# Nanobody mutations at the surface of a mycobacterial DUF2695 protein

The nanobody covers a largely helical surface of a DUF2695 domain-containing protein from Mycobacterium, where acidic and hydrophobic side chains lie together. All structures and binding effects described here are computed, not measured.

Target sequence: MATSSDKERRKQLRDAYKQAEREAGPKLTRIDYEQLEDLLDYLEEQFDEEPCDHSARHAQRWAESRHIAWAGLAPELQEFGGYCDCEIVMNVVPEEVFG

Starting nanobody: QWQLVESGGGLVQAGGSLRLSCTASGFTFSDYRMAWYRQTAGNEREWVAFINKKGTPNYAKSVKGRFTISRDNAKNTVYLQMNSLKPEDTAVYYCATRGRLPGEPPQRIYWGQGTPVTVSS

Predicted starting complex, target first:
């Protein structure tokens, strides 16, 4: 009970700091940290097979296969500079997005 | 342990060329995707180019047609040939590898120390 309450309070303070930083810049709300890592791993596997064609077709395919609406995700990735599959891999850095 | 050492930076006139090199050690170079990033004063690092394990390159739009990334697995070296340089290419250029390196915590990107490039007008 007390330990659980302390954990929740510390999480709330950390979340407030990260929210303030995120409000000063782009936001990624449609996926969490683990989902972004999964996306980046998926895309890097595609680049082992073929070069980027400068579309986001693999990211879109990934989103659809995980039942994530691409129309909501794509604009958020683009605000981080991820307009195509290679830009997503290289510019959307989980540690910078989520802290 | 592992090392990424960049070289070849310097001062060059606009329109000129430079060739950057990055020599890797402490891991099986041929198993890793390699990349170049750059950072201008007061800004975040931005990617420039990457090359996969099979030697297929990819470029940021701002450098496509002017820069060429290549690798020589026998020499554990990745190169960035920079042609038609512009003052906006002025930055510290970093070699990077992607993926987990031996003896390191999980990280997506591992960086060298950087080599400065200045393009004067």
């Amino acid at each position: 009970m007390a330990t659980s309450s302390d954990k929740e309070r510390r999480k709330q303070l950390r979340d407030a700091y990260k929210q303030a930083e995120r409000e000063a810049g782009p936001k990624l709300t449609r996926i969490d940290y683990e989902q972004l890592e999964d996306l980046l791993d998926y895309l890097e596997e595609q680049f082992d097979e073929e070069p980027c064609d400068h579309s986001a077709r693999h990211a879109q395919r990934w989103a659809e296969s995980r039942h994530i609406a691409w129309a909501g995700l794509a604009p958020e990735l683009q605000e981080f500079g991820g307009y195509c599959d290679c830009e997503i891999v290289m510019n959307v850095v989980p540690e910078e997005v989520f802290g | 342990q592992w090392q990424l050492v960049e070289s070849g930076g310097g001062l060059v006139q606009a329109g000129g060329s430079l060739r950057l090199s990055c020599t890797a050690s402490g891991f099986t170079f041929s198993d890793y995707r390699m990349a170049w990033y750059r950072q201008t004063a007061g800004n975040e690092r931005e990617w420039v180019a990457f090359i996969n394990k099979k030697g297929t390159p990819n470029y940021a739009k701002s450098v496509k047609g002017r820069f060429t990334i290549s690798r020589d697995n026998a020499k554990n070296t990745v190169y960035l040939q920079m042609n038609s340089l512009k003052p906006e290419d002025t930055a510290v250029y970093y070699c990077a590898t992607r993926g987990r390196l031996p003896g390191e915590p999980p990280q997506r990107i591992y960086w060298g120390q950087g080599t400065p490039v200045t393009v004067s007008s």

Numbering is sequential along each chain and follows no antibody scheme.

## Round 1: R33L

Binder Arg33, in CDR1, forms salt bridges with target Glu44 and Asp48. The predicted effect of R33L on binding is strongly favorable. Leucine rests against target Met90, and this hydrophobic contact probably suits the site better than a long, charged side chain. The variant becomes the working design.

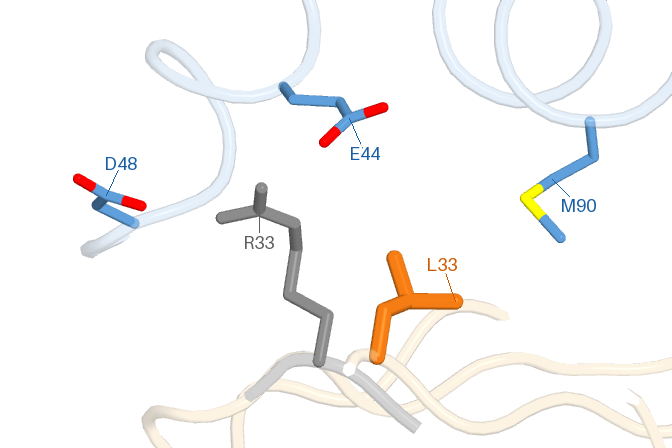
R33L beside target Glu44, Asp48 and Met90, with the old side chain gray, the new one orange and target residues blue. Dashes in these pictures mark polar contacts in a single prediction; the discussion ignores those that don't recur across predictions.

## Round 2: N52D

In CDR2, Asn52 hydrogen-bonds to the backbone of target Phe47. N52D seems to diminish predicted affinity. Aspartate only grazes Phe47; it cannot donate the hydrogen bond, and target Asp48 may repel it. Asparagine stays.

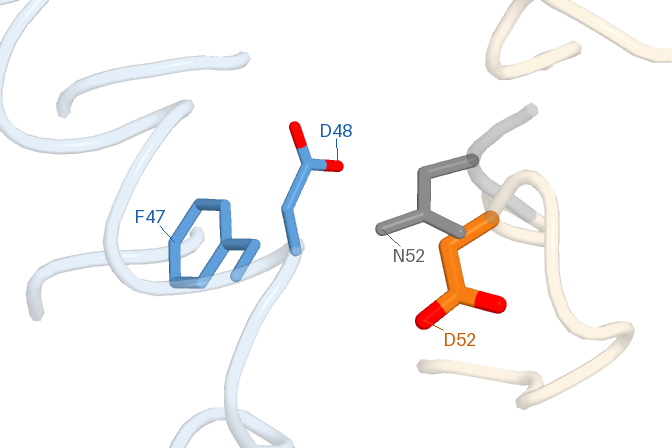
N52D with target Phe47 and Asp48.

## Round 3: N58M

CDR2 Asn58 lies against target Pro51 and hydrogen-bonds to the backbone of target Cys52. With N58M, computed binding goes down. Methionine contacts target Pro51, Cys52 and Cys86, but this packing apparently fails to replace the hydrogen bond. The mutation is dropped.

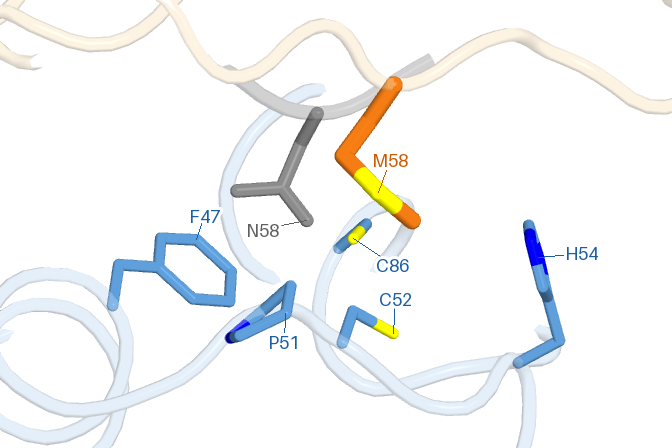
N58M with target Pro51, Cys52 and Cys86.

## Round 4: F50L

CDR2 Phe50 sits against target Phe47, Cys86 and Met90. The prediction for F50L is that binding is down. Leucine reaches the same residues but probably fills the space less completely than the aromatic ring. Phenylalanine stays.

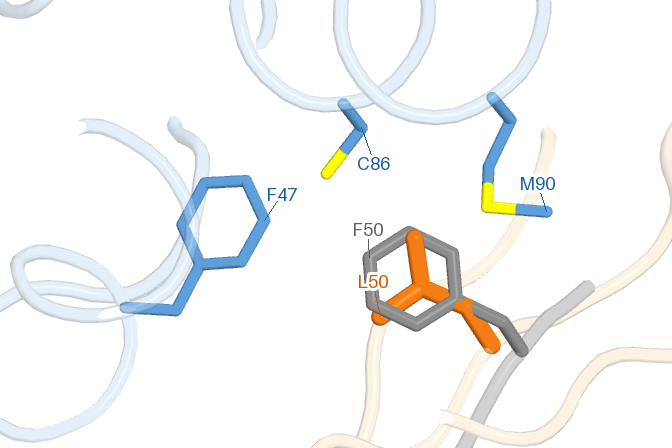
F50L with target Phe47, Cys86 and Met90.

## Round 5: I109W

In CDR3, Ile109 contacts target Val93. I109W makes little difference to modelled complex formation. Tryptophan meets target Met90 instead, and binder Arg100 gains a salt bridge to target Glu37. Gains and losses may cancel, and the working design is unchanged.

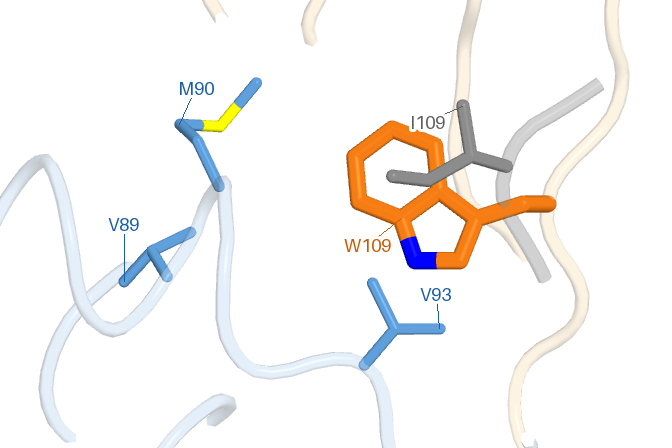
I109W with target Val89, Met90 and Val93.

## Round 6: A35W

CDR1 Ala35 makes only marginal contact with target Met90. All told, the A35W variant is predicted to bind far more weakly. No reliable bound arrangement emerges, so contacts cannot explain the result, although tryptophan may simply be too large. Alanine stays.

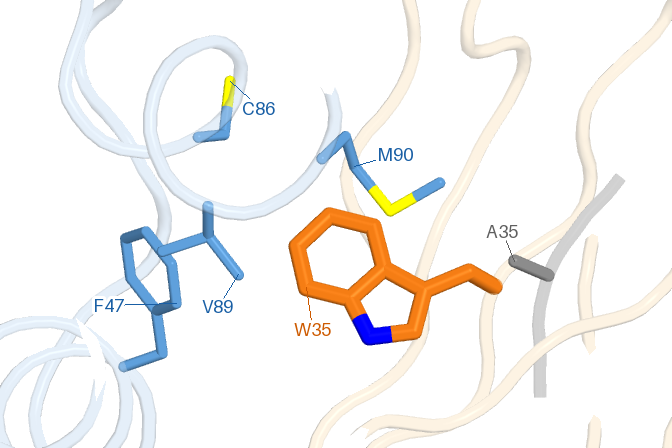
A35W with target Phe47, Cys86, Val89 and Met90.

## Round 7: F50W and N58I

Binder Phe50 covers target Phe47, Cys86 and Met90, while binder Asn58 engages target Pro51 and Cys52. The computed effect of F50W with N58I is strongly detrimental. The nanobody cannot be placed with confidence, and this round does not separate the two mutations. Neither is kept.

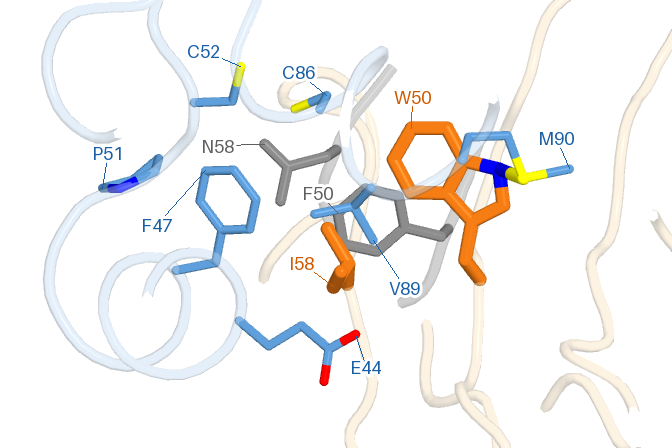
F50W and N58I with target Phe47, Pro51, Cys52, Cys86 and Met90.

## Round 8: L33P

Binder Leu33 rests on target Met90. L33P appears to diminish modelled affinity. Proline loses that contact and only brushes target Glu44. It probably lacks leucine's reach and may strain the backbone. Leucine stays.

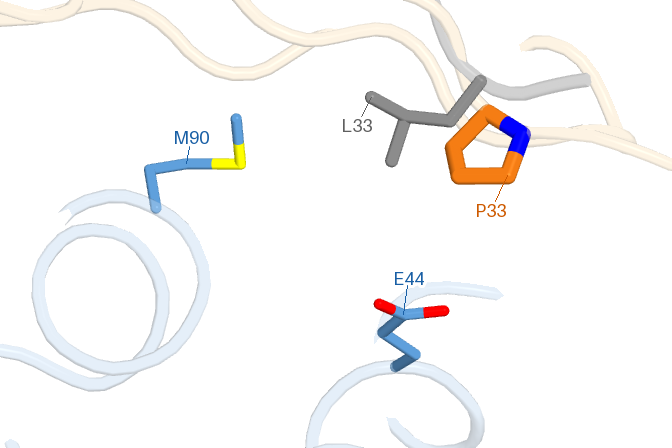
L33P with target Glu44 and Met90.

## Round 9: N58I

N58I alone replaces the binder asparagine that contacts target Pro51 and the Cys52 backbone. Predicted binding goes down sharply. The complex is too uncertain to interpret, but isoleucine, like methionine, lacks a hydrogen-bonding side chain, and its branching may fit worse. This mutation could account for round 7, leaving the effect of F50W unknown. Asparagine stays.

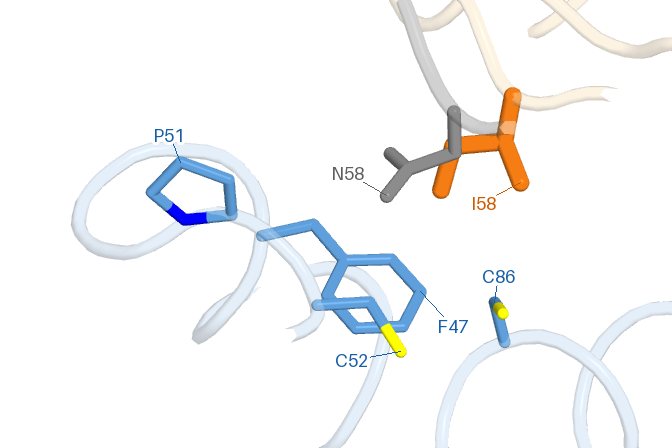
N58I with target Phe47, Pro51, Cys52 and Cys86.

## Round 10: P106F

CDR3 Pro106 has no consistent contact with the target. The prediction for P106F is that binding is up. Phenylalanine lies against target Tyr33 and Glu95, likely helping by extending the interface. Elsewhere, binder Asn52, Thr56 and Arg98 gain hydrogen bonds to the target. P106F joins the working design.

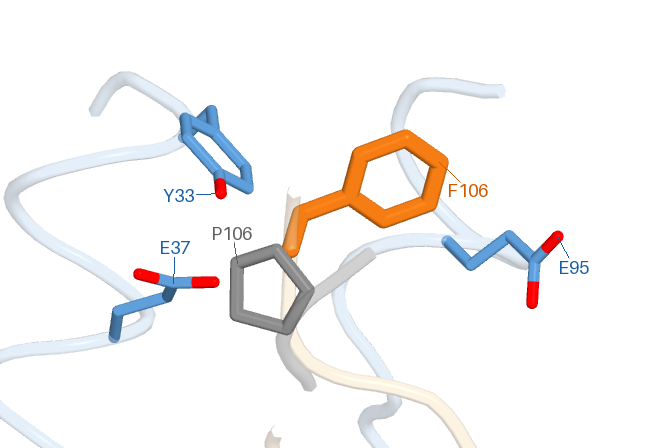
P106F with target Tyr33, Glu37 and Glu95, the old binder overlaid on the new pose.

## Round 11: A35W

A35W recurs, now alongside binder Phe106, with Ala35 still just grazing target Met90. The consequence for modelled complex formation is a large loss. Tryptophan contacts target Val89 and Met90, but binder Leu33 loses Met90, and binder Thr56 and Arg98 lose hydrogen bonds to the target backbone. The bulky ring plausibly pushes the surfaces apart. Alanine again stays.

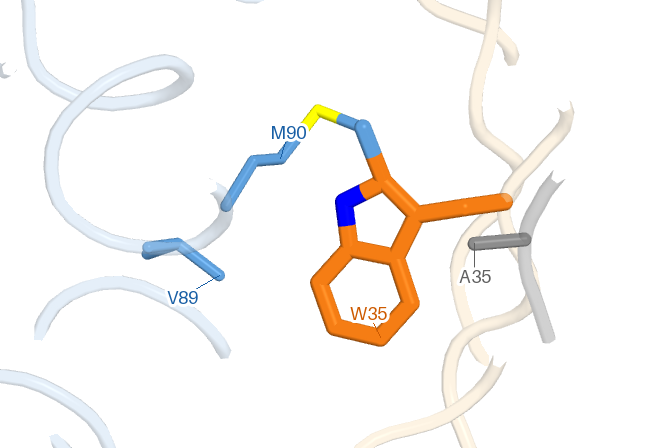
A35W with target Val89 and Met90.

## Round 12: N52T and I109L

Binder Asn52 now hydrogen-bonds to target Asp48, and binder Ile109 contacts target Val93. Overall, the variant with N52T and I109L is predicted to bind more strongly. Threonine keeps the Asp48 bond and adds packing against target Phe47. Leucine retains Val93, and its backbone hydrogen-bonds to target Glu95. These additions may outweigh losses elsewhere, including binder Leu33 against target Met90. Neither mutation can be credited alone, and both are carried forward.

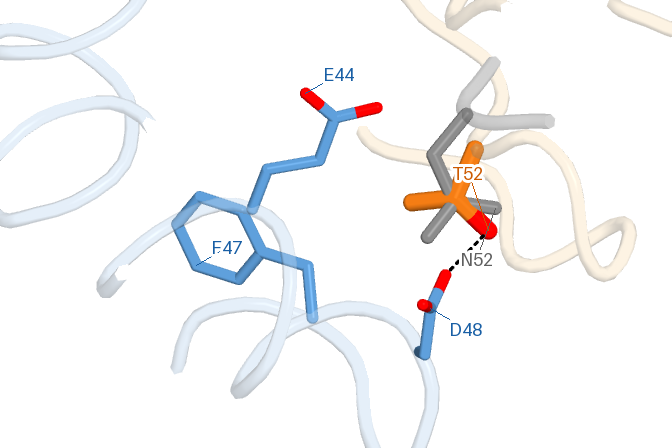
N52T with target Glu44, Phe47 and Asp48.

## Round 13: Y59F

CDR2 Tyr59 scarcely reaches target His54. The predicted effect of Y59F is about neutral. Phenylalanine is equally peripheral, suggesting that the hydroxyl contributes little. Tyrosine stays.

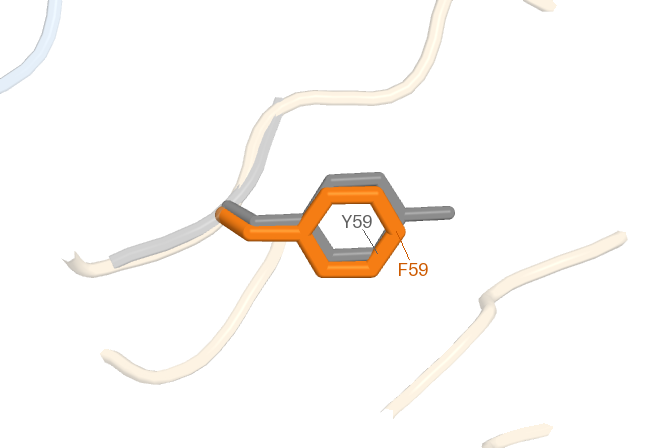
Y59F, with no target residue close enough to be drawn.

## Round 14: Q107D

CDR3 Gln107 lies against target Glu37 and hydrogen-bonds to target Asp41, while its backbone bonds to target Tyr33 and Glu37. Q107D seems to leave computed affinity intact. Aspartate loses the Asp41 and Glu37 bonds and brings a like charge near Glu37. New contact with target Pro94 and a backbone bond to target Glu95 may compensate. Glutamine stays.

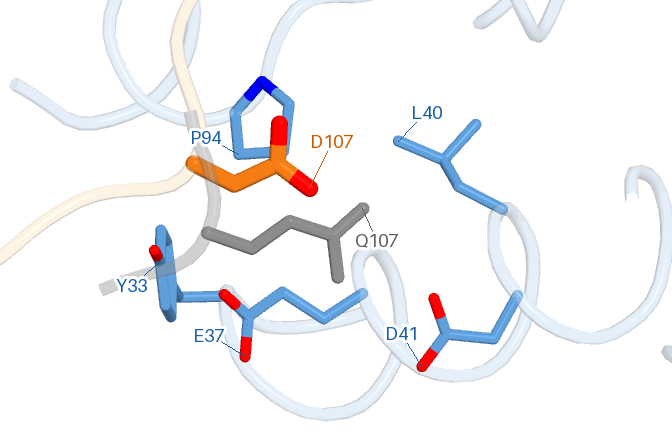
Q107D with target Tyr33, Glu37, Asp41 and Pro94.

## Round 15: F106W

In the working design, Phe106 contacts only target Tyr33. With F106W, predicted binding goes up. Tryptophan spans target Tyr33, Glu95, Phe98 and Gly99. Its broader ring probably more than offsets the hydrogen bonds that binder Gln107 loses to target Tyr33 and Asp41. F106W is carried forward.

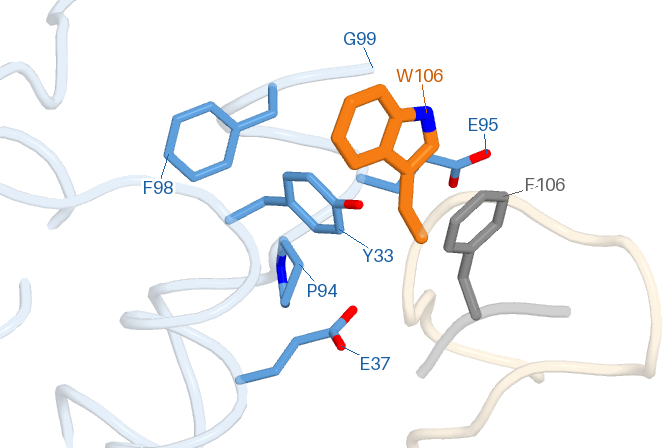
F106W with target Tyr33, Glu95, Phe98 and Gly99.

## Round 16: F50D

Binder Phe50 still covers target Phe47, Cys86 and Met90. The prediction for F50D is that binding is far down. Aspartate retains only Cys86, and placing a charge against this hydrophobic patch is likely costly. Phenylalanine stays.

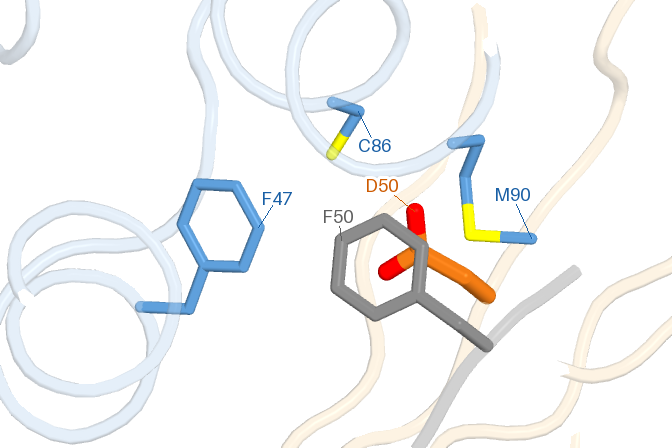
F50D with target Phe47, Cys86 and Met90.

## The final design

The best design overall carries R33L, N52T, P106W and I109L. Its predicted binding is far better than that of the start, and its interface is modelled with confidence.

Final nanobody: QWQLVESGGGLVQAGGSLRLSCTASGFTFSDYLMAWYRQTAGNEREWVAFITKKGTPNYAKSVKGRFTISRDNAKNTVYLQMNSLKPEDTAVYYCATRGRLPGEPWQRLYWGQGTPVTVSS

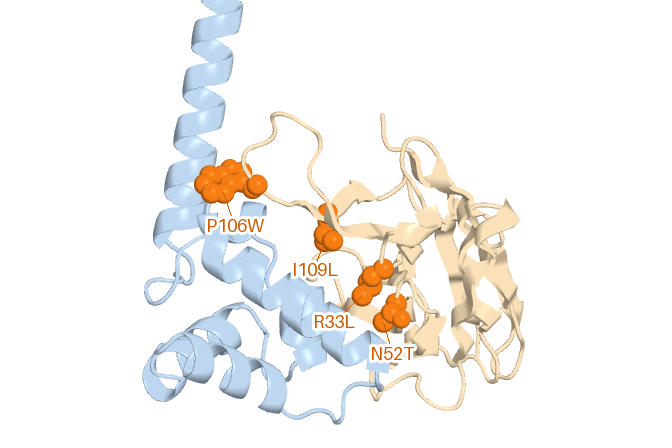
The final complex, with the target pale blue, the binder pale orange and side chains that differ from the start as orange spheres.

## What the target wants from a binder

The predictions favor hydrophobic cover for target Phe47, Cys86 and Met90. The binder supplies it through Leu33 and aromatic Phe50, supported by framework Tyr37 and Trp47. They also favor a large aromatic at binder position 106, against target Tyr33 and the C-terminal residues, with tryptophan the best of those tried.

Around this core, the favored CDR2 residues are neutral hydrogen-bond donors: Asn58 for the target Cys52 backbone and Thr52 for target Asp48. The evidence for Thr52 is shared with binder Leu109, which covers target Val93. Binder Arg45, Arg98 and Arg100 pair with target Glu96, Glu44 and Glu37, respectively, although no mutation tests them. Binder positions 59, 107 and 109 tolerate the substitutions tried.

On the binder, the predictions disfavor arginine or proline at 33, tryptophan's bulk at 35, a smaller or acidic residue at 50, aspartate at 52, and hydrophobic replacements for Asn58.